The most distinctive residue of this site is a histidine, sitting in a loop of a PTS sugar transporter subunit IIA from Spirochaetales; proteins of this family pass phosphate along on a histidine during sugar uptake. Around it lie a greasy helical surface, an exposed strand near the start of the chain, and scattered charges. The binder was a nanobody. Structures and outcomes alike were computed, not measured: a computational interface score, rather than an experiment, lies behind every effect on binding reported here.

Target: MGETIELLSIEELIKNGGIFFNVKGDRPETVFKNILEKLSLPESVDKTNLYRELCQREELMSTAVGNGIAIPHPRYPLLTDTKDQRLVVCFLDKPVMMNPPDMRPVYVFFILLTSNTKTHLKILSQLAFLFQKPEFRHFLEQKPTEEALIKAIKQSMVVSSN

Starting nanobody, numbered sequentially along the chain: QVQLQESGGGLVQAGGSLRLSCAASGSTSNIGAMDWDRQAPGKQRELVATIIRNVLIDYADSVKGRFTISRDNAKNTVYLQMNSLKPEDTAVYYCNALSILSRRSAVLYWGQGTQVTVSS

Co-folded model of the target and the binder:
């Protein structure tokens, strides 16, 4: 049995979160600290609490998904409004070892901030689908601009009907 | 279309173990996440464990350290190893799969559920 459900626009989440280059840090915790200093976040978000929750989630089990990509996220949703949900794309200055499944150091973080658990699962599923595509991964390694990345995402999320 | 076939439920004494299986067939290449939910009588359905593409795993607090989710890609089968079972784990356990259709839509598939009963 199946039920059709609506997904969020990954492109719009990235527009909310932004893309950052050469983010410094030799460990996930340092990268989180450095990126949070640069972010503009909703008033309801306490940056100190967000830092703590990102670090604690990462410590439980690495969010590295292979191919140099990680999807850091808090242990539970910290946003209050669905319109504030976002993906923060961080290309790292130097790759970071984060216990990845393929022994490849992570070069990019997709930090996911959501307002509810149901949306969180949907977005993670969309990202996993996107990241399994070799053409998208190759393009991502070129550290594209926001406009180019959004275009590539739209092209890569096309699924054949059968 | 994705079909989910659940197995492995049953009656077990407290402290015991069970292994649930959920075999996925059909158009499985677009599945992004699979999870196990449970629903005890008179209670709301709750998420137990999620696995995303074999690598990203999250658990409900009530089962951490006791339950382990895993996936066998060759068989397109997801497992839930349940150890140190307690009477409060008694529930119908459901397997779910989220299959991506397009940039903006997906289908949520589910099995019929399997009963797990833990006696004291």
């Amino acid at each position: 049995m199946g039920e059709t459900i609506e997904l969020l626009s990954i492109e719009e989440l990235i527009k909310n979160g932004g893309i950052f280059f050469n983010v410094k840090g030799d460990r996930p915790e340092t990268v989180f600290k450095n990126i949070l200093e640069k972010l503009s976040l909703p008033e309801s978000v306490d940056k100190t609490n967000l830092y703590r929750e990102l670090c604690q989630r990462e410590e439980l089990m690495s969010t590295a998904v292979g191919n140099g990509i990680a999807i850091p996220h808090p242990r539970y949703p910290l946003l209050t409004d669905t319109k504030d949900q976002r993906l923060v794309v961080c290309f790292l200055d130097k790759p970071v070892m984060m216990n990845p499944p393929d022994m490849r150091p992570v070069y990019v973080f997709f930090i996911l901030l959501t307002s509810n658990t149901k949306t969180h699962l949907k977005i993670l599923s969309q990202l996993a689908f996107l990241f399994q595509k070799p053409e998208f991964r190759h393009f991502l390694e070129q550290k594209p601009t926001e406009e180019a990345l959004i275009k590539a995402i739209k092209q890569s999320m096309v699924v054949s009907s059968n | 279309q994705v079909q989910l076939q659940e197995s492995g439920g049953g009656l077990v004494q407290a402290g015991g173990s069970l292994r649930l299986s959920c075999a996925a067939s059909g158009s499985t290449s677009n599945i992004g996440a699979m999870d196990w939910d449970r629903q005890a009588p008179g209670k709301q359905r709750e998420l137990v464990a999620t696995i995303i593409r074999n690598v990203l795993i999250d658990y409900a607090d009530s089962v951490k350290g006791r339950f382990t989710i895993s996936r066998d890609n060759a068989k397109n089968t997801v497992y839930l190893q349940m150890n140190s079972l307690k009477p409060e784990d008694t529930a119908v356990y459901y397997c779910n799969a989220l299959s991506i259709l397009s940039r903006r839509s997906a289908v949520l598939y589910w099995g019929q559920g399997t009963q797990v009963t833990v006696s004291s």

In the starting model the binder's CDR2 covered the target's histidine, His73, with Leu56, which also touched Thr63 and Leu124. Nearby, the binder's Asp58 formed a salt bridge with the target's Arg57, and its Arg53 reached Ala128 and Gln132. CDR3 ran beside the target's first strand, pairing backbone to backbone with Glu3, Ile5 and Leu7. Its Arg103 and Arg104 formed salt bridges with Glu11 and Glu6, while Leu98 and Ile100 lay against the helices.

The first variant changed leucine 101 to phenylalanine, in CDR3. It ranked far lower, so the starting design remained the current lead. Leu101 had made only light contact with the target's Val159, and Phe101 did no more. The neighbouring Ile100 even gained a contact with Leu7. The contacts therefore do not explain so large a drop; the added aromatic bulk may have been hard to accommodate.

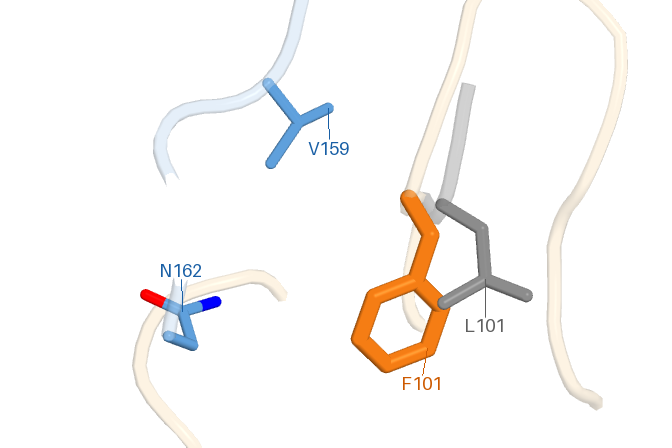
Leucine 101 to phenylalanine, with the old side chain in gray, the new one in orange, and the target's Val159 and Asn162 in blue. Dashes in these pictures mark polar contacts in a single prediction; the text follows the consensus of the predictions, so the two can differ.

Next came threonine 50 to serine, in CDR2. The variant ranked about level with the current lead, which was kept. Thr50 had rested on the target's Leu121, and the smaller serine only grazed it. Elsewhere, the backbone of the binder's Ala33 gained a hydrogen bond to Ser125. Losing one methyl group was probably a small matter here.

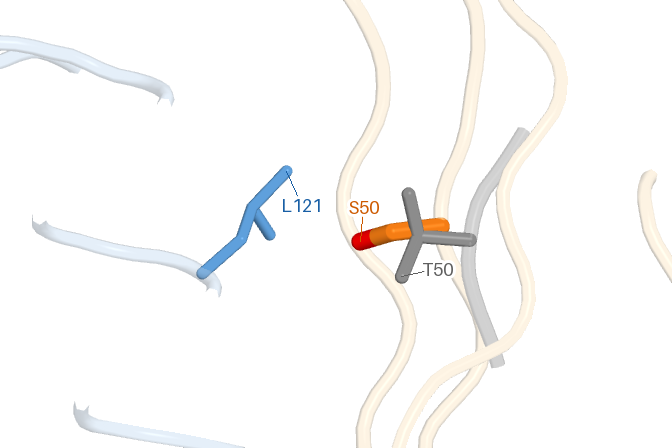
Threonine 50 to serine, beside the target's Leu121.

Two CDR3 changes were then combined: leucine 101 to tyrosine and valine 107 to glutamine. The pair ranked lower and was not carried forward. Tyr101 still had only a slight contact with Val159. Val107 had packed against Gly2 and Glu3; Gln107 instead hydrogen-bonded to the backbone of Glu3 and to Thr4, which it also packed against. Trading a greasy side chain for a polar one may have cost something at 107, but the pair does not show which change was responsible.

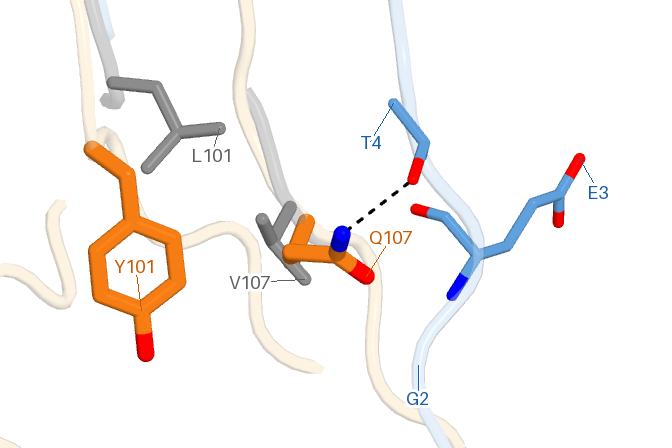
Leucine 101 to tyrosine and valine 107 to glutamine, near the target's Gly2, Glu3 and Thr4.

Another double variant took arginine 53 to aspartate in CDR2 and arginine 103 to lysine in CDR3. It ranked far lower, and the current lead stood. Asp53 kept the hydrogen bond to Gln132 but lost the packing on Ala128. Lys103 kept Met157 but gave up Lys154 and the salt bridge with Glu11. The reversed charge at 53 and the lost charge pair at 103 could each have weakened the modelled interaction, and their shares cannot be separated.

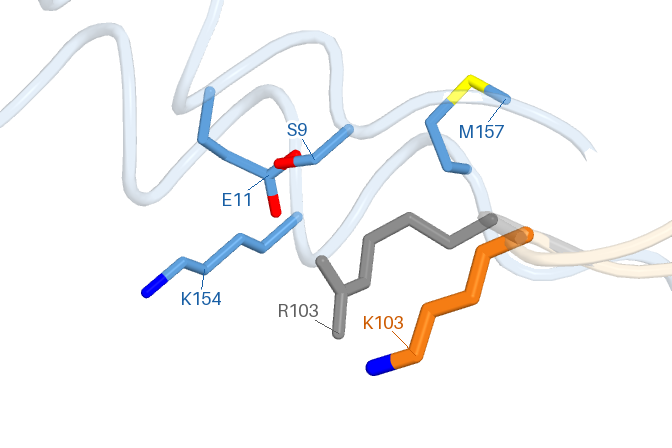
Arginine 103 to lysine, with the target's Ser9, Glu11, Lys154 and Met157.

Isoleucine 100 to valine and leucine 101 to asparagine, adjacent in CDR3, were changed together. This variant also ranked far lower, leaving the lead unchanged. Ile100 had packed on the target's Gln126 and Phe129, whereas the model could not place either new side chain with confidence. Valine is smaller than isoleucine and may have filled the greasy contact less well, though asparagine 101 may equally have contributed.

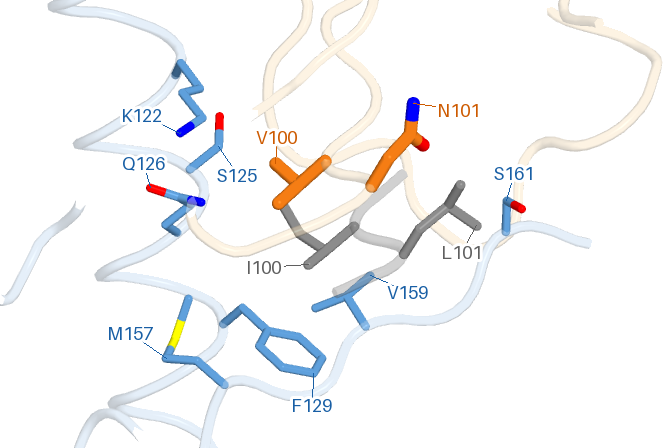
Isoleucine 100 to valine and leucine 101 to asparagine, around the target's Gln126, Phe129 and Val159.

Leucine 98 to phenylalanine, in CDR3, ranked about the same as the current lead and was not adopted. Both side chains packed on the target's Ile5 and Lys122, and Ile100 picked up a contact with Ser125. One hydrophobic side chain had replaced another, which fits the small effect.

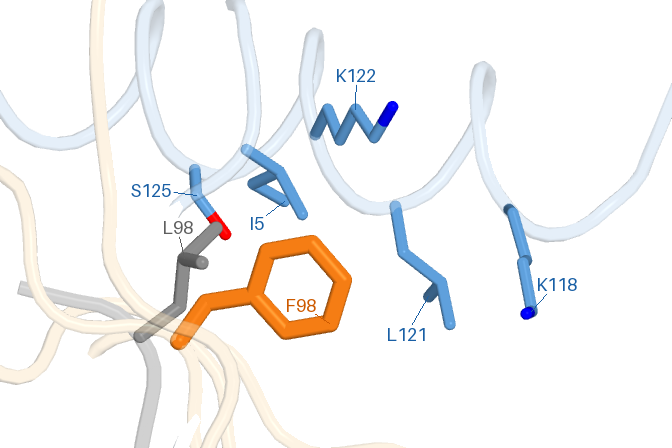
Leucine 98 to phenylalanine, facing the target's Ile5 and Lys122.

Leucine 108 to glutamate, late in CDR3, ranked higher and became the current lead. The backbone pairing with the target's Glu3 was retained, and Glu108 added packing on Ile5 that Leu108 had lacked. Ala33 also gained a backbone hydrogen bond to Ser125. These gains are modest, and an acidic residue so close to Glu3 is not an obvious fit on charge, so the contacts only partly explain the stronger modelled interaction.

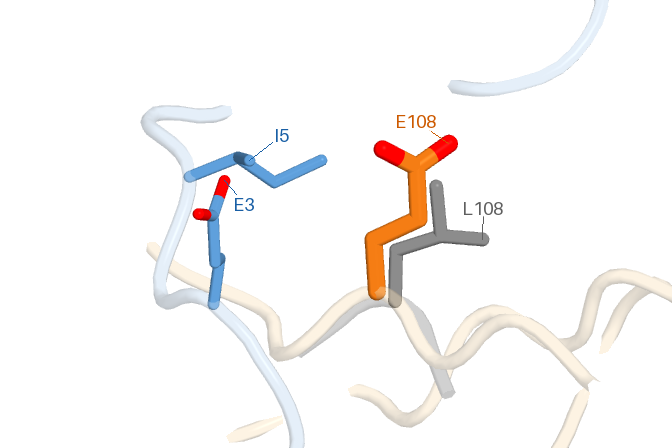
Leucine 108 to glutamate, next to the target's Glu3 and Ile5.

With Glu108 in place, leucine 101 was changed to serine. The ranking was essentially unmoved, and the lead was kept. Leu101 had lightly touched Thr4 and Val159; Ser101 touched only Val159. So little contact was at stake that a small polar side chain could plausibly stand in.

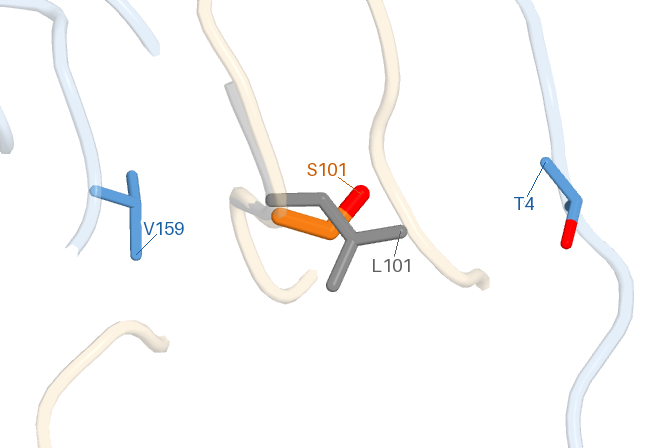
Leucine 101 to serine, near the target's Thr4 and Val159.

Aspartate 58 to glycine, in CDR2, ranked lower, and Asp58 was retained. The aspartate had formed a salt bridge with the target's Arg57 and a hydrogen bond to His73. Gly58 made no steady contact. Leu56 also lost its packing on His73, and the backbone of Ile57 lost a hydrogen bond to Arg57. Removing the negative charge opposite Arg57 is the likeliest reason for the weaker modelled interaction.

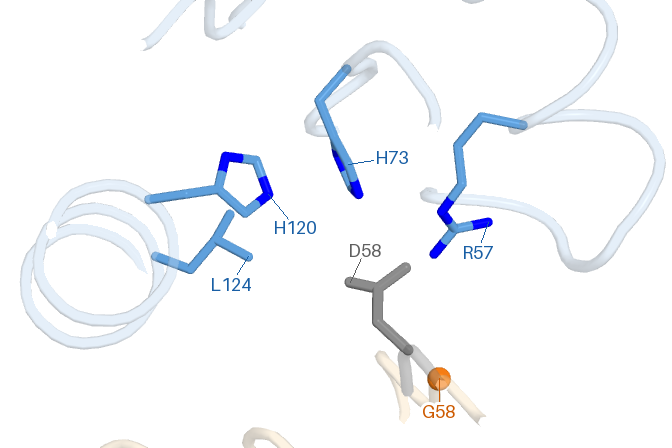
Aspartate 58 to glycine, with the target's Arg57 and His73.

Position 101 came up again, now as leucine to lysine. It ranked level with the current lead, which stayed in place. Lys101 touched Val159 lightly and no longer reached Thr4. Like serine, lysine was tolerated, perhaps because little contact was at stake.

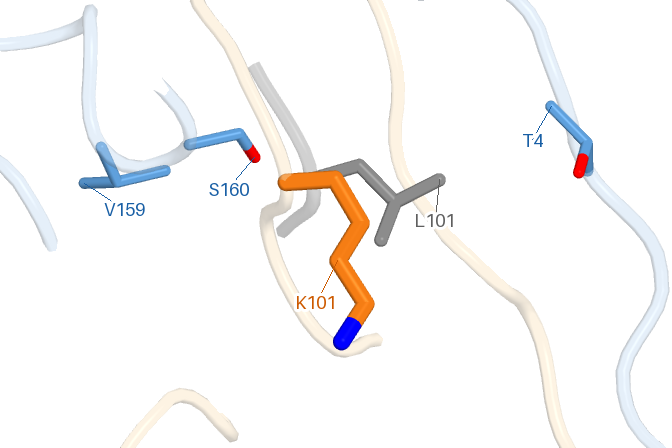
Leucine 101 to lysine, near the target's Thr4, Val159 and Ser160.

The following variant joined leucine 98 to phenylalanine with arginine 103 to leucine. Its rank was about the same, and neither change was kept. Phe98 held Ile5 and Lys122 but lost Ser125. Leu103 gave up the salt bridge with Glu11 and the backbone pairing with Met157, yet packed on Gln126, Leu130 and Met157 and made a backbone hydrogen bond to Gln126. Contacts from Ala33, Ile100 and Glu108 were lost, while Lys64 and Ala106 gained some. New hydrophobic contact may have offset the missing charge pair.

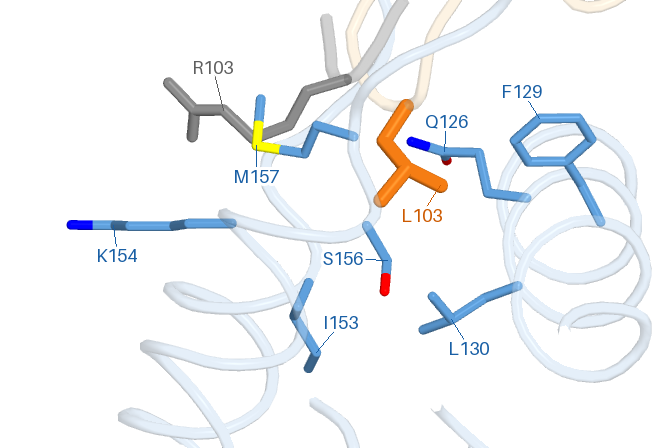
Arginine 103 to leucine, among the target's Gln126, Leu130 and Met157.

Isoleucine 100 to leucine was tried alone. It made no real difference to the ranking, so isoleucine stayed. Both side chains packed on Gln126 and Phe129, though Glu108 lost its contact with Ile5. Leucine and isoleucine are equal in size and similarly greasy, which suits this outcome.

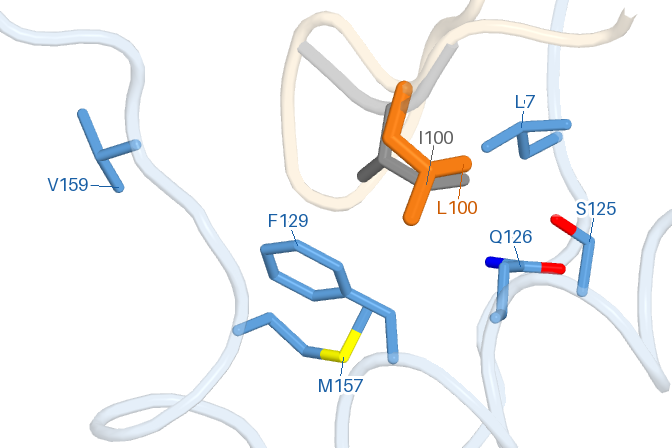
Isoleucine 100 to leucine, over the target's Gln126 and Phe129.

Alanine 106 to phenylalanine, in the strand-pairing part of CDR3, ranked far lower and was dropped. Phe106 kept the backbone pairing with Ile5 and the packing on Leu7, and added Lys122 and Gln126. Asp61 even gained a salt bridge with Arg75. Meanwhile Leu98 moved from Ile5 to Leu121, Val55 lost Pro101, and Leu56 lost His73. The much larger side chain probably disturbed its neighbours by more than its own contacts returned.

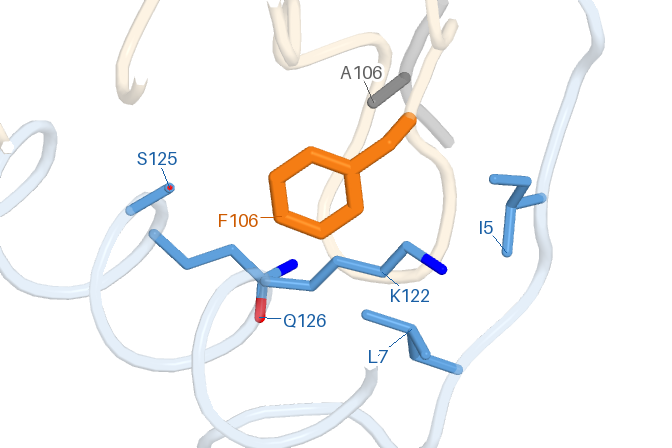
Alanine 106 to phenylalanine, near the target's Ile5, Leu7, Lys122 and Gln126.

Valine 55 to glycine in CDR2 and valine 107 to threonine in CDR3 were changed together. The variant ranked far higher and became the current lead. Gly55 gave up the packing on Val65 and Pro101, while Thr107 kept Gly2 and Glu3. Around them, Asn54 took up contact with Val65, Arg53 with Phe129, and Ala33 with Leu121; contacts from Leu47 and Ile100 and an Ala33 hydrogen bond were lost. Having no side chain at 55 may have let its neighbours sit closer, but the gain belongs to the pair as tested.

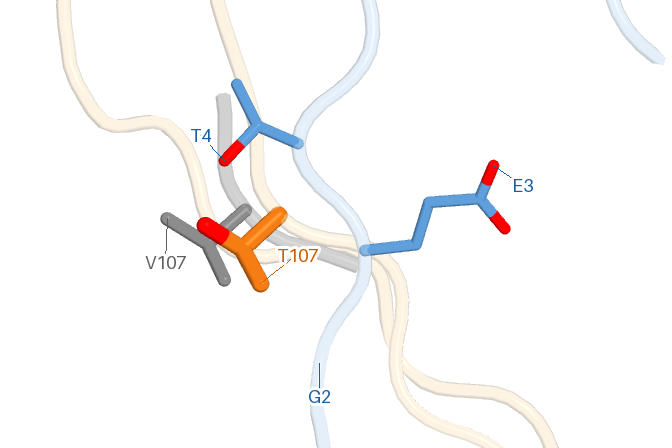
Valine 107 to threonine, with the target's Gly2, Glu3 and Thr4.

On that background, arginine 104 to serine was combined with threonine 107 to arginine. The ranking barely shifted, and the lead was retained. Ser104 kept the backbone pairing with Leu7 but lost the salt bridge with Glu6, the side-chain hydrogen bond to Leu7's backbone and the packing on Ser9. Arg107 kept Gly2, lost Glu3 and hydrogen-bonded to Thr4. The new arginine may have compensated for the old one, though the pair cannot settle it.

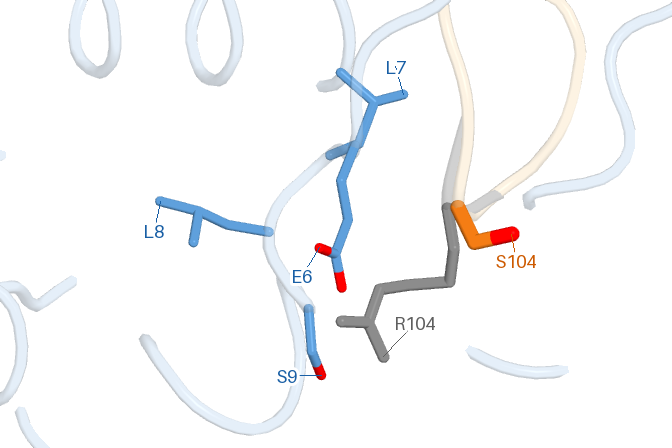
Arginine 104 to serine, beside the target's Glu6, Leu7 and Ser9.

The best design overall was therefore the one carrying Gly55, Thr107 and Glu108, which ranked far above the start with a confidently modelled interface.

Final nanobody: QVQLQESGGGLVQAGGSLRLSCAASGSTSNIGAMDWDRQAPGKQRELVATIIRNGLIDYADSVKGRFTISRDNAKNTVYLQMNSLKPEDTAVYYCNALSILSRRSATEYWGQGTQVTVSS

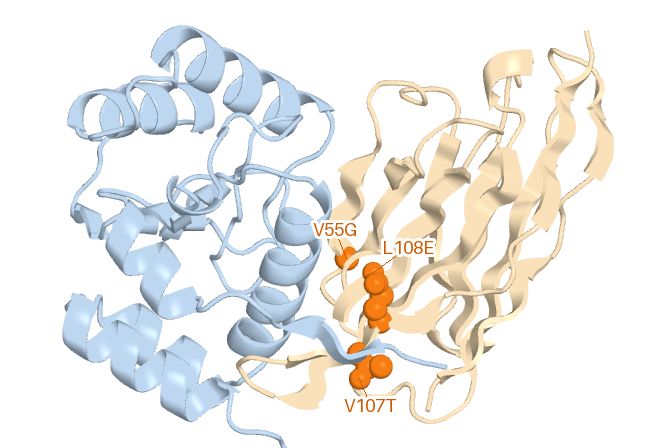
The whole final complex, with the target in pale blue, the binder in pale orange, and the side chains that differ from the start as orange spheres.

The predictions favor a binder that grips this target in two places. In CDR2, position 58 wants a negative charge for Arg57 and His73; Leu56 covers His73 and Leu124, and glycine at 55 appeared in the best design, though never on its own. In CDR3, backbone pairing along Glu3, Ile5 and Leu7 favors a small residue at 106, where phenylalanine fared badly. Position 98 accepts leucine or phenylalanine against Ile5 and Lys122, and position 100 accepts isoleucine or leucine against Phe129; valine there is doubtful, having been tried only alongside asparagine 101. Glutamate at 108 was favored even though it lies near Glu3. Threonine at 107 belongs to the pair that gained most, while glutamine there came with a loss shared with tyrosine 101. Position 101 tolerates serine or lysine, but phenylalanine is best avoided. Arginines 103 and 104 offer charge partners for Glu11 and Glu6, yet variants lacking either bridge held level when other changes came with them, so these look useful rather than essential. Aspartate at 53 together with lysine at 103 is a combination to avoid.